Researcher: The target is a structural protein from an unclassified Caudoviricetes phage, possibly a single domain: MSSLPEVKDALYSHLLTLWADKTPVVLDNEANNSEPAEWIRAVIIPLDGAQTTLGRRGNRKYTRAGTIIVSVFTKRGEGSAQADKWAEEIRGMFEGNRVGPAWFLECEVRSIGEDGSYYQVNVDCTFNYEEMK

The starting design is an antibody Fv, numbered sequentially along each chain: VH: EVQLQESGAELVRPGTSVKMSCKAAGYTFKYYFMGWVKQRPGHGLEWIGDIFPYLGFTNYNEKFKGKATLTADTSSSTAYMQLSSLTSEDSALYYCARTSKLAYGAFDYWGQGTLVTVSA VL: DIVMTQSPASLSASVGETVTITCRASENIDDYFTWYQQKQGKSPQLLVYNADNLYEGVPSRFSGSGSGTQFSLKINSLQPEDFGSYYCQHNDYYTSTFGTGTKLEIK

This is the structural model for those sequences.
């Protein structure tokens, strides 16, 4: 059974391992003072879960839900191909996979379009994990 | 091209501690879990734990909690393992091994091993 | 804790024979399963990842199979360099367990 901080560490480690040095990566609203040509951002948004097993006091299992949102930023005015390719790679990292204590359902790829100096695509991946209380 | 160079053999007394190192080259050290594996002569392999250097995130085999401490220095691309309160059961060959991107927890490159001998 | 049990513990075979070694997990581990080869005096080497994918450079006479709780490594037409020890592993993001090992000896 895992806590949300442990799940976050697992999911961010997974992303960083597979993404490596392709672009700069910004996590959890960290400040980004550089203006790289291309980069990604990842944020984990927890959602409420429901009790999924019957248990005695202190032995109840809760299935918690959350979403990891990975935003892909590529250079404005160069079309969508690179962002779409990277978004599909990111979807493949999560969709249908077990990552540490979390298991992923479907990911949704959403084109956001131009945002300042960048073209943006988001990959929203919903996961579940279990917590004992 | 990927190379993991472990520190040299250690001859130590019971009750003391030892710290060994694993210097990595040929890849981006901070973005790969570095695992540690124990092998006693003539015995099998036993996973101790791993560390993700960029985040300082560690996982330990429950058997080795309190025995092993994993650290990493990203500026020198070096992982460390310290073993405390040594006994004769800690005499073993200790490998560092890099986790593959192909499968979590699978080790694709291994160091040559650090032999630890605990002797009175 | 997941326990990985290999069989046989020791196996004698001749060059040219085909052998199969097995590994059983104490609970379902899907395909989070890896095979390693360790030659005498050397570090382990990755053979098969995700139960049935050959690592780059591994000869095609090796094949892995299985999922869930039962896994096998098959070696067709043994070569002299294939003798040594073989280890299975359940490998997951947070934890790992090695099997007990199988020693493959020349007959």
């Amino acid at each position: 059974m895992s806590s949300l901080p442990e799940v976050k560490d697992a999911l961010y480690s997974h992303l960083l391992t597979l993404w490596a040095d392709k672009t700069p990566v910004v996590l959890d609203n960290e400040a980004n003072n550089s203006e790289p040509a291309e980069w990604i951002r990842a944020v984990i948004i927890p959602l409420d879960g429901a009790q999924t097993t019957l248990g005695r006091r202190g032995n109840r299992k809760y299935t918690r839900a959350g979403t990891i949102i990975v935003s892909v930023f590529t250079k404005r005015g160069e079309g969508s191909a690179q962002a779409d390719k990277w978004a599909e790679e990111i979807r493949g990292m999560f969709e249908g996979n077990r990552v540490g204590p979390a298991w992923f359902l479907e990911c949704e790829v959403r084109s956001i379009g131009e945002d300042g100096s960048y073209y943006q695509v988001n990959v929203d991946c919903t996961f579940n994990y279990e917590e004992m209380k | 091209e990927v190379q993991l160079q472990e520190s040299g053999a250690e001859l130590v007394r019971p009750g003391t501690s030892v710290k060994m190192s694993c210097k990595a080259a040929g890849y981006t050290f901070k973005y790969y879990f570095m695992g540690w594996v124990k092998q006693r002569p003539g015995h099998g392999l036993e996973w101790i734990g791993d560390i993700f250097p960029y985040l300082g995130f560690t996982n330990y085999n429950e058997k080795f909690k309190g025995k092993a401490t994993l650290t990493a220095d990203t500026s020198s691309s070096t992982a460390y393992m310290q073993l405390s309160s040594l006994t004769s059961e800690d005499s073993a060959l200790y490998y560092c091994a890099r986790t593959s991107k192909l499968a979590y927890g699978a080790f694709d490159y291994w160091g040559q091993g650090t032999l630890v001998t605990v002797s009175a | 804790d997941i326990v990985m049990t290999q069989s046989p513990a020791s196996l004698s075979a001749s060059v040219g024979e085909t052998v199969t070694i097995t590994c059983r997990a104490s609970e379902n581990i899907d395909d989070y399963f890896t095979w390693y080869q360790q030659k005498q005096g050397k570090s382990p080497q990755l053979l098969v990842y995700n139960a049935d994918n050959l690592y780059e450079g591994v000869p095609s006479r090796f094949s892995g199979s299985g999922s869930g709780t039962q896994f096998s490594l098959k070696i067709n037409s043994l070569q002299p360099e294939d003798f040594g020890s073989y280890y299975c592993q359940h490998n997951d993001y947070y934890t790992s367990t090695f099997g007990t090992g199988t020693k493959l000896e020349i007959k």

How does it sit?

Modeller: Mainly along a target helix. VH F33, F52, Y54, L55 and F57 cover target D9 to L16, while VH T28, Y31 and K101 meet T17, A20 and D21. VL Y93 and Y94 reach the helix and the target's G100 loop. All structures and outcomes here are predictions, not measurements.

Researcher: The first step is VH Y31->L/Y104->G. Y31 rests on target L16, A20 and D21; Y104 has no steady contact.

Modeller: This is predicted to improve binding and becomes the working design. L31 keeps only target L16, while VH K101 gains a hydrogen bond to that residue's backbone and packs against A20. Less bulk may let the lysine settle, though neither change can be credited alone.

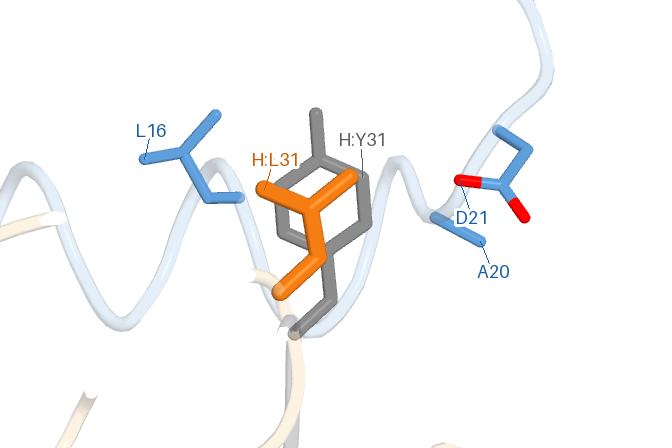
VH Y31->L beside target L16, A20 and D21, with the old side chain gray, the new orange and the target blue. Throughout, dashed lines are the polar contacts of just the one model drawn; the discussion ignores those that don't recur across predictions.

Researcher: What about VH K101->L? The lysine hydrogen-bonds to the backbone of target L16 and T17 and touches A20.

Modeller: Predicted binding is sharply reduced, with no reliable pose. Leucine's side chain cannot donate hydrogen bonds, which this arrangement probably depends on.

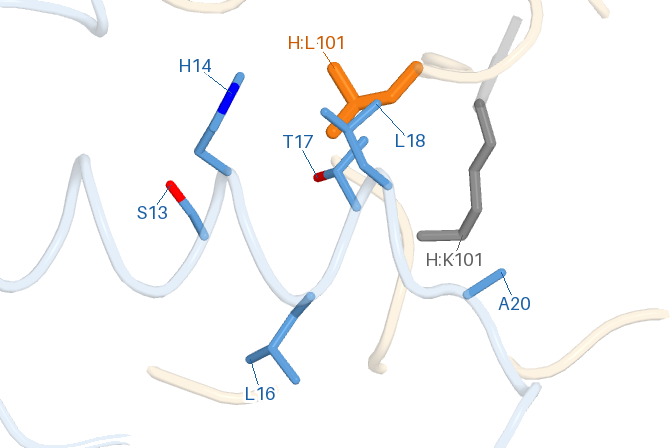
VH K101->L laid onto the earlier pose, near target L16, T17 and A20.

Researcher: And VH Y32->H/L102->D, where neither residue steadily touches the target?

Modeller: The predicted effect is negative. Neither replacement makes contact, and although VH L31 gains target A20, VH K101 loses its backbone hydrogen bonds. The changes may disturb the loop carrying it.

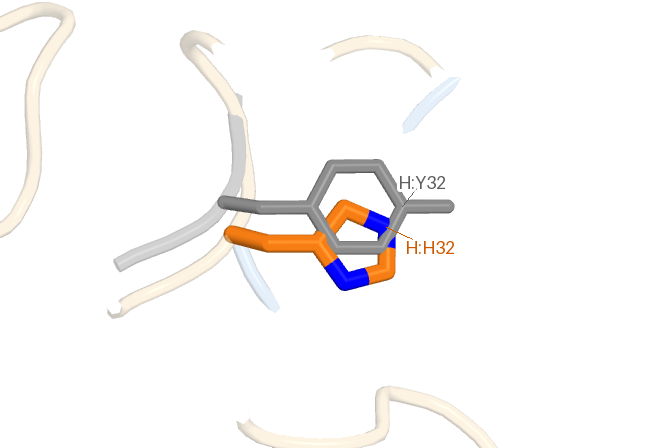
VH Y32->H, with no target residue close enough to draw.

Researcher: VH F57 lies against target D9 and A10. What does F57->L do?

Modeller: It is predicted to impair binding severely, and no convincing pose emerges. Leucine stays hydrophobic, but perhaps cannot replace the ring's flat surface in this arrangement.

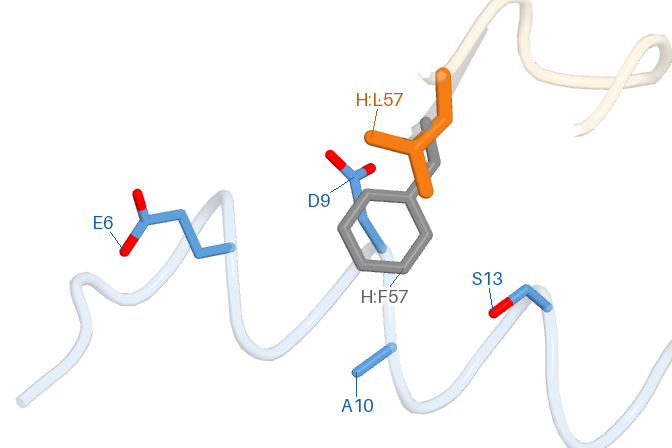
VH F57->L near target D9 and A10.

Researcher: Take VH L102->D/VL S96->T, both without steady target contacts.

Modeller: The pair is predicted to be very harmful, leaving the pose uncertain. Contacts don't explain this. Both steps containing D102 fare poorly, but neither isolates it.

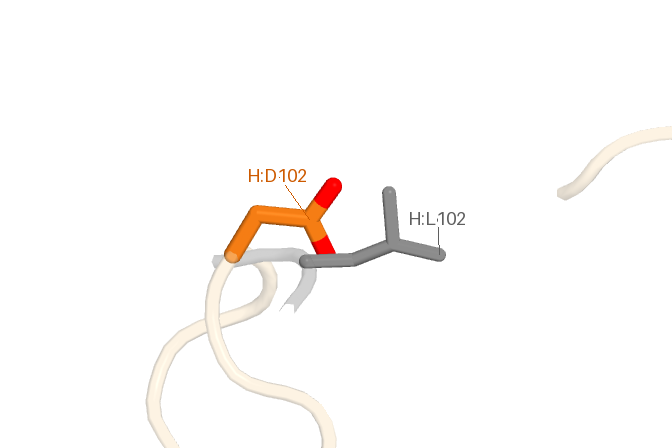
VH L102->D, with no target residue in drawing range.

Researcher: Next is VH F57->W/VL Y94->Q. F57 covers target D9 and A10; Y94 hydrogen-bonds to A10's backbone and packs against A10, V99 and G100.

Modeller: That is expected to reduce affinity greatly. No dependable pose forms, possibly because one ring grows while a neighbouring one disappears.

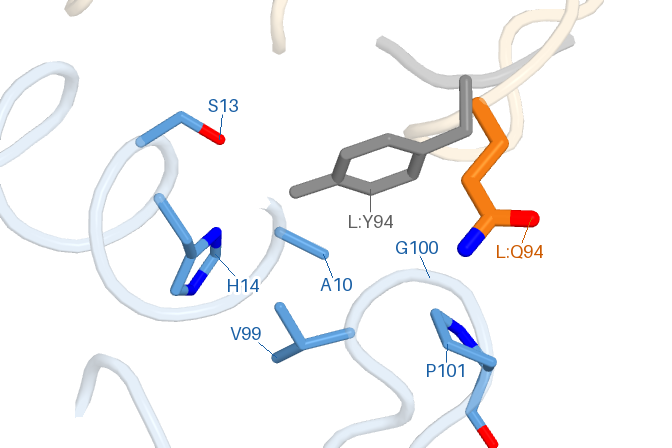
VL Y94->Q laid onto the earlier pose, near target A10, V99 and G100.

Researcher: How about VH F52->N/Y54->T/K101->Y? F52 touches target S13 and L16, Y54 touches L16, and K101 bonds to the helix backbone.

Modeller: The predicted effect is strongly negative, without a credible pose. Stripping the aromatic cover from target L16 and removing the lysine could each contribute.

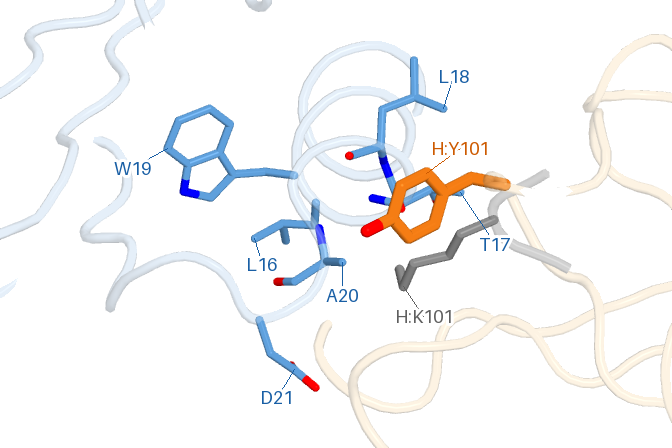
VH K101->Y laid onto the earlier pose, near target L16, T17 and A20.

Researcher: Consider VH T28->A/L55->G. T28 grazes target D21, and L55 sits on D9, Y12 and S13.

Modeller: Predicted binding is greatly reduced, and the binder has no settled placement. Glycine removes the packing and may loosen the loop, making it the likelier, unproven, cause.

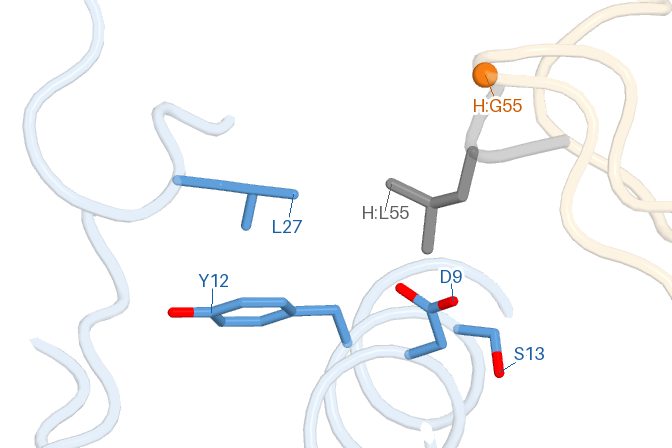
VH L55->G laid onto the earlier pose, near target D9, Y12 and S13.

Researcher: And VH L55->F, over those same target residues?

Modeller: It is predicted to be harmless, without clear gain, so the working design keeps leucine. F55 holds those contacts and adds target L16, which VH Y54 loses. VH K101 trades its T17 hydrogen bond for a salt bridge with D21. Either hydrophobic side chain seems to serve.

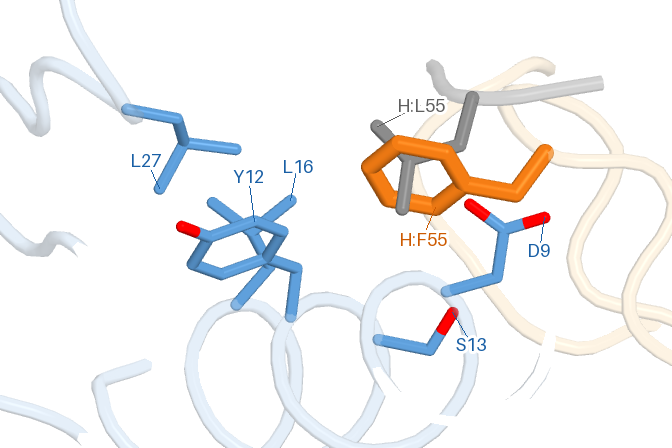
VH L55->F beside target D9, Y12, S13 and L16.

Researcher: What of VH F57->R/K101->V/VL Y94->H? These residues hold target D9 and A10, the L16 and T17 backbone, and A10 and the G100 loop, respectively.

Modeller: They are predicted to impair binding greatly. In a different pose, R57 forms a salt bridge with target D9, V101 touches A10 and V99, and H94 hydrogen-bonds to E6. The new polar pairs apparently cannot repay the lost grip.

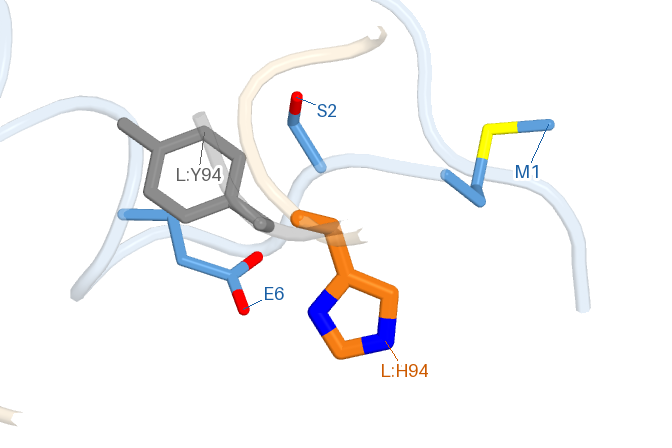
VL Y94->H near target M1, S2 and E6, with the old binder laid onto the new pose.

Researcher: What does VH F57->W do alone, against target D9 and A10?

Modeller: Its predicted effect is strongly negative, with no trustworthy pose. Tryptophan is thus damaging even with VL Y94 intact, probably through excess bulk.

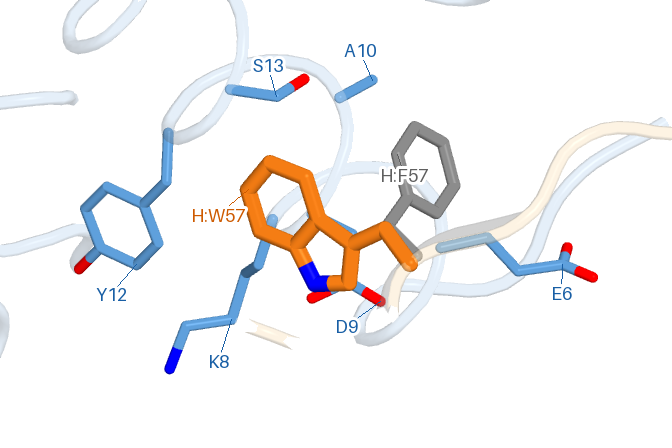
VH F57->W laid onto the earlier pose, near target D9 and A10.

Researcher: Now VH Y32->H/F57->I/K101->L. Y32 has no steady contact, F57 covers target D9 and A10, and K101 bonds to the L16 and T17 backbone.

Modeller: This is expected to enhance affinity and becomes the working design. The pose shifts: L101 packs against target H14, T17 and L18, I57 touches D9, and H32 brushes T17. VH K30 gains a salt bridge with target D21, and VH L31's backbone hydrogen-bonds to T17. Since K101->L fared badly alone, its companions probably allow a placement where nonpolar packing replaces the lysine's bonds.

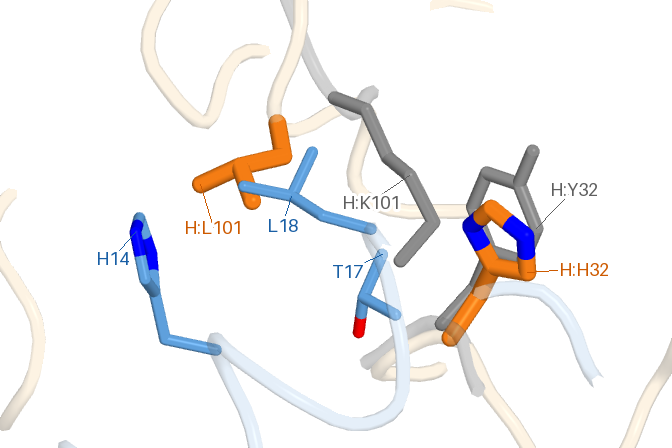
VH K101->L and Y32->H near target H14, T17 and L18, with the old binder laid onto the new pose.

Researcher: VL Y93 now packs against target A10 and G100. What about Y93->D?

Modeller: Predicted binding is reduced. D93 hydrogen-bonds to G100's backbone but gives up A10. A small, charged group seems a poor substitute for the ring's coverage.

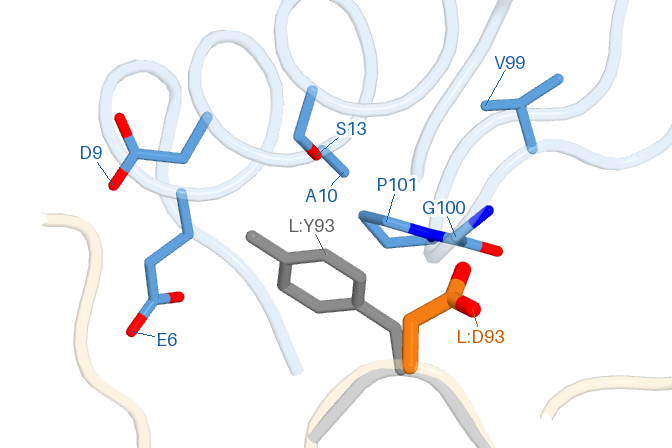
VL Y93->D near target A10 and G100.

Researcher: And VH F33->L, where the ring meets target S13?

Modeller: It is predicted to be very harmful, leaving no clear pose. The ring may both cover the small serine and support the surrounding binder loops.

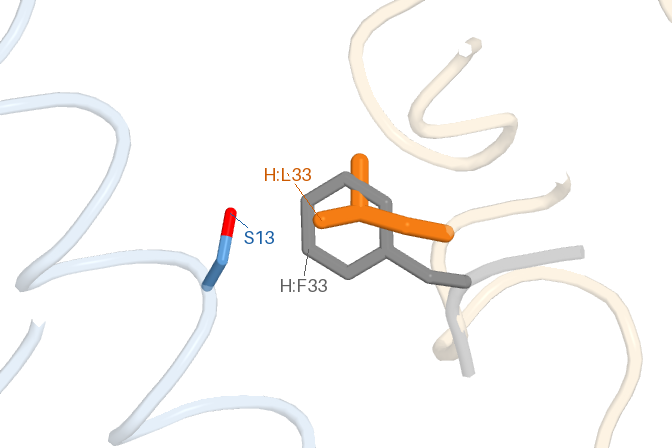
VH F33->L beside target S13.

Researcher: VH I57 touches target D9. What happens with the reversion I57->F?

Modeller: That is expected to reduce affinity sharply, and no reliable pose remains. Phenylalanine suited the earlier arrangement, so the best shape here evidently depends on VH 32 and 101.

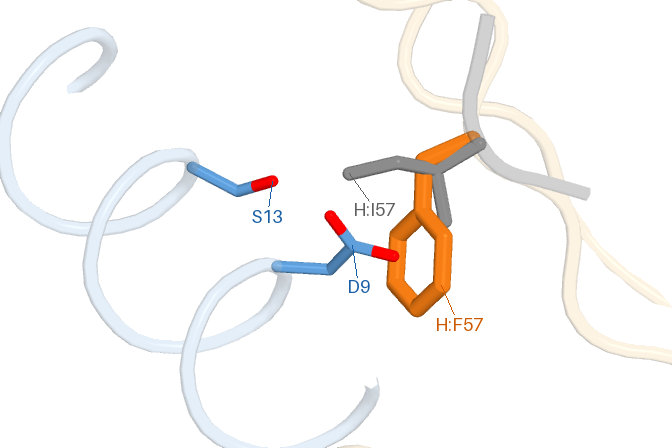
VH I57->F near target D9 and S13.

Researcher: Take VH F52->T/L101->F. F52 covers target S13 and L16; L101 meets H14, T17 and L18.

Modeller: Predicted binding is much reduced, with the placement unresolved. Threonine may leave a gap, or phenylalanine may crowd the helix; this step cannot separate them.

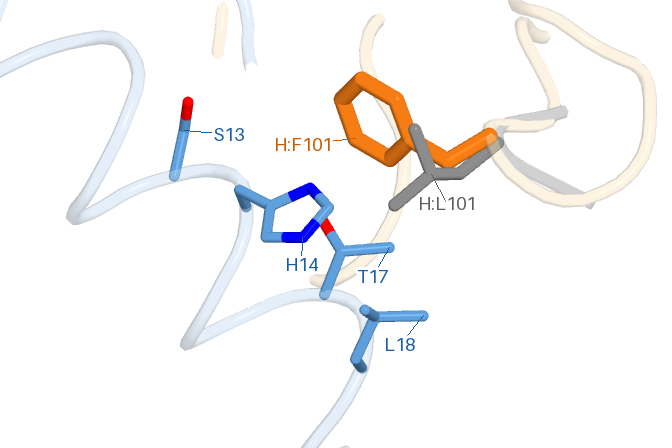
VH L101->F laid onto the earlier pose, near target H14, T17 and L18.

Researcher: VH K30 forms a salt bridge with target D21. How does K30->R fare?

Modeller: It is predicted to be helpful and is kept. The salt bridge persists with no new contacts. Arginine's broad guanidinium group may simply engage the carboxylate better.

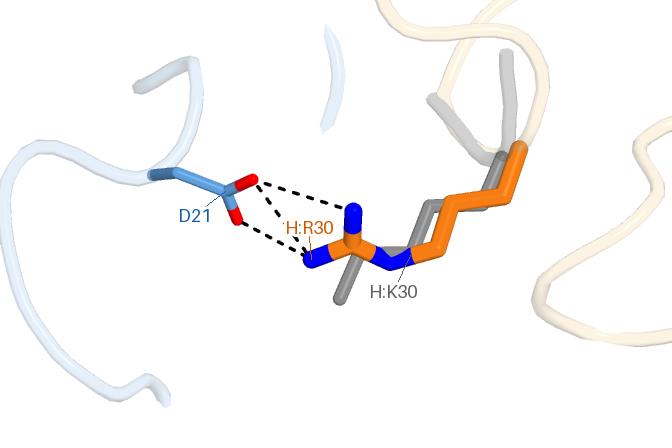
VH K30->R beside target D21.

Researcher: Which design is best overall?

Modeller: The one carrying VH K30->R/Y31->L/Y32->H/F57->I/K101->L/Y104->G, with VL unchanged. Its modelled interface is confident, and its predicted binding is far better than the starting design's: VH: EVQLQESGAELVRPGTSVKMSCKAAGYTFRLHFMGWVKQRPGHGLEWIGDIFPYLGITNYNEKFKGKATLTADTSSSTAYMQLSSLTSEDSALYYCARTSLLAGGAFDYWGQGTLVTVSA VL: DIVMTQSPASLSASVGETVTITCRASENIDDYFTWYQQKQGKSPQLLVYNADNLYEGVPSRFSGSGSGTQFSLKINSLQPEDFGSYYCQHNDYYTSTFGTGTKLEIK

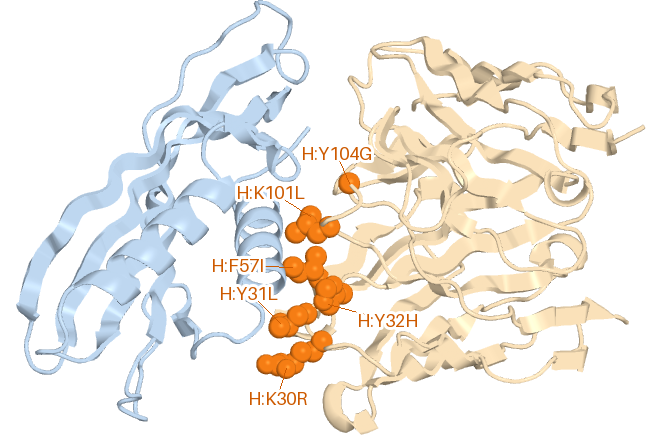
The final complex, with the target pale blue, the binder pale orange and changed side chains as orange spheres.

Researcher: So what does this target want?

Modeller: The predictions favor hydrophobic cover along its helix: aromatic VH F33, F52 and Y54 over target S13 and L16, leucine at VH 55 against Y12, and VH L101 against H14, T17 and L18. With that leucine and VH H32, isoleucine suits VH 57, beside target D9. At the helix's end, they favor VH R30 paired with target D21 and VH L31 against A20. VL Y93 and Y94 supply rings between the helix and the G100 loop.

They disfavor shrinking the ring at VH 33, aspartate at VL 93, tryptophan at VH 57 in the earlier pose, and probably glycine at VH 55. Above all, avoid choosing VH 57 and 101 independently, because the side chain favored at one appears to depend on the other.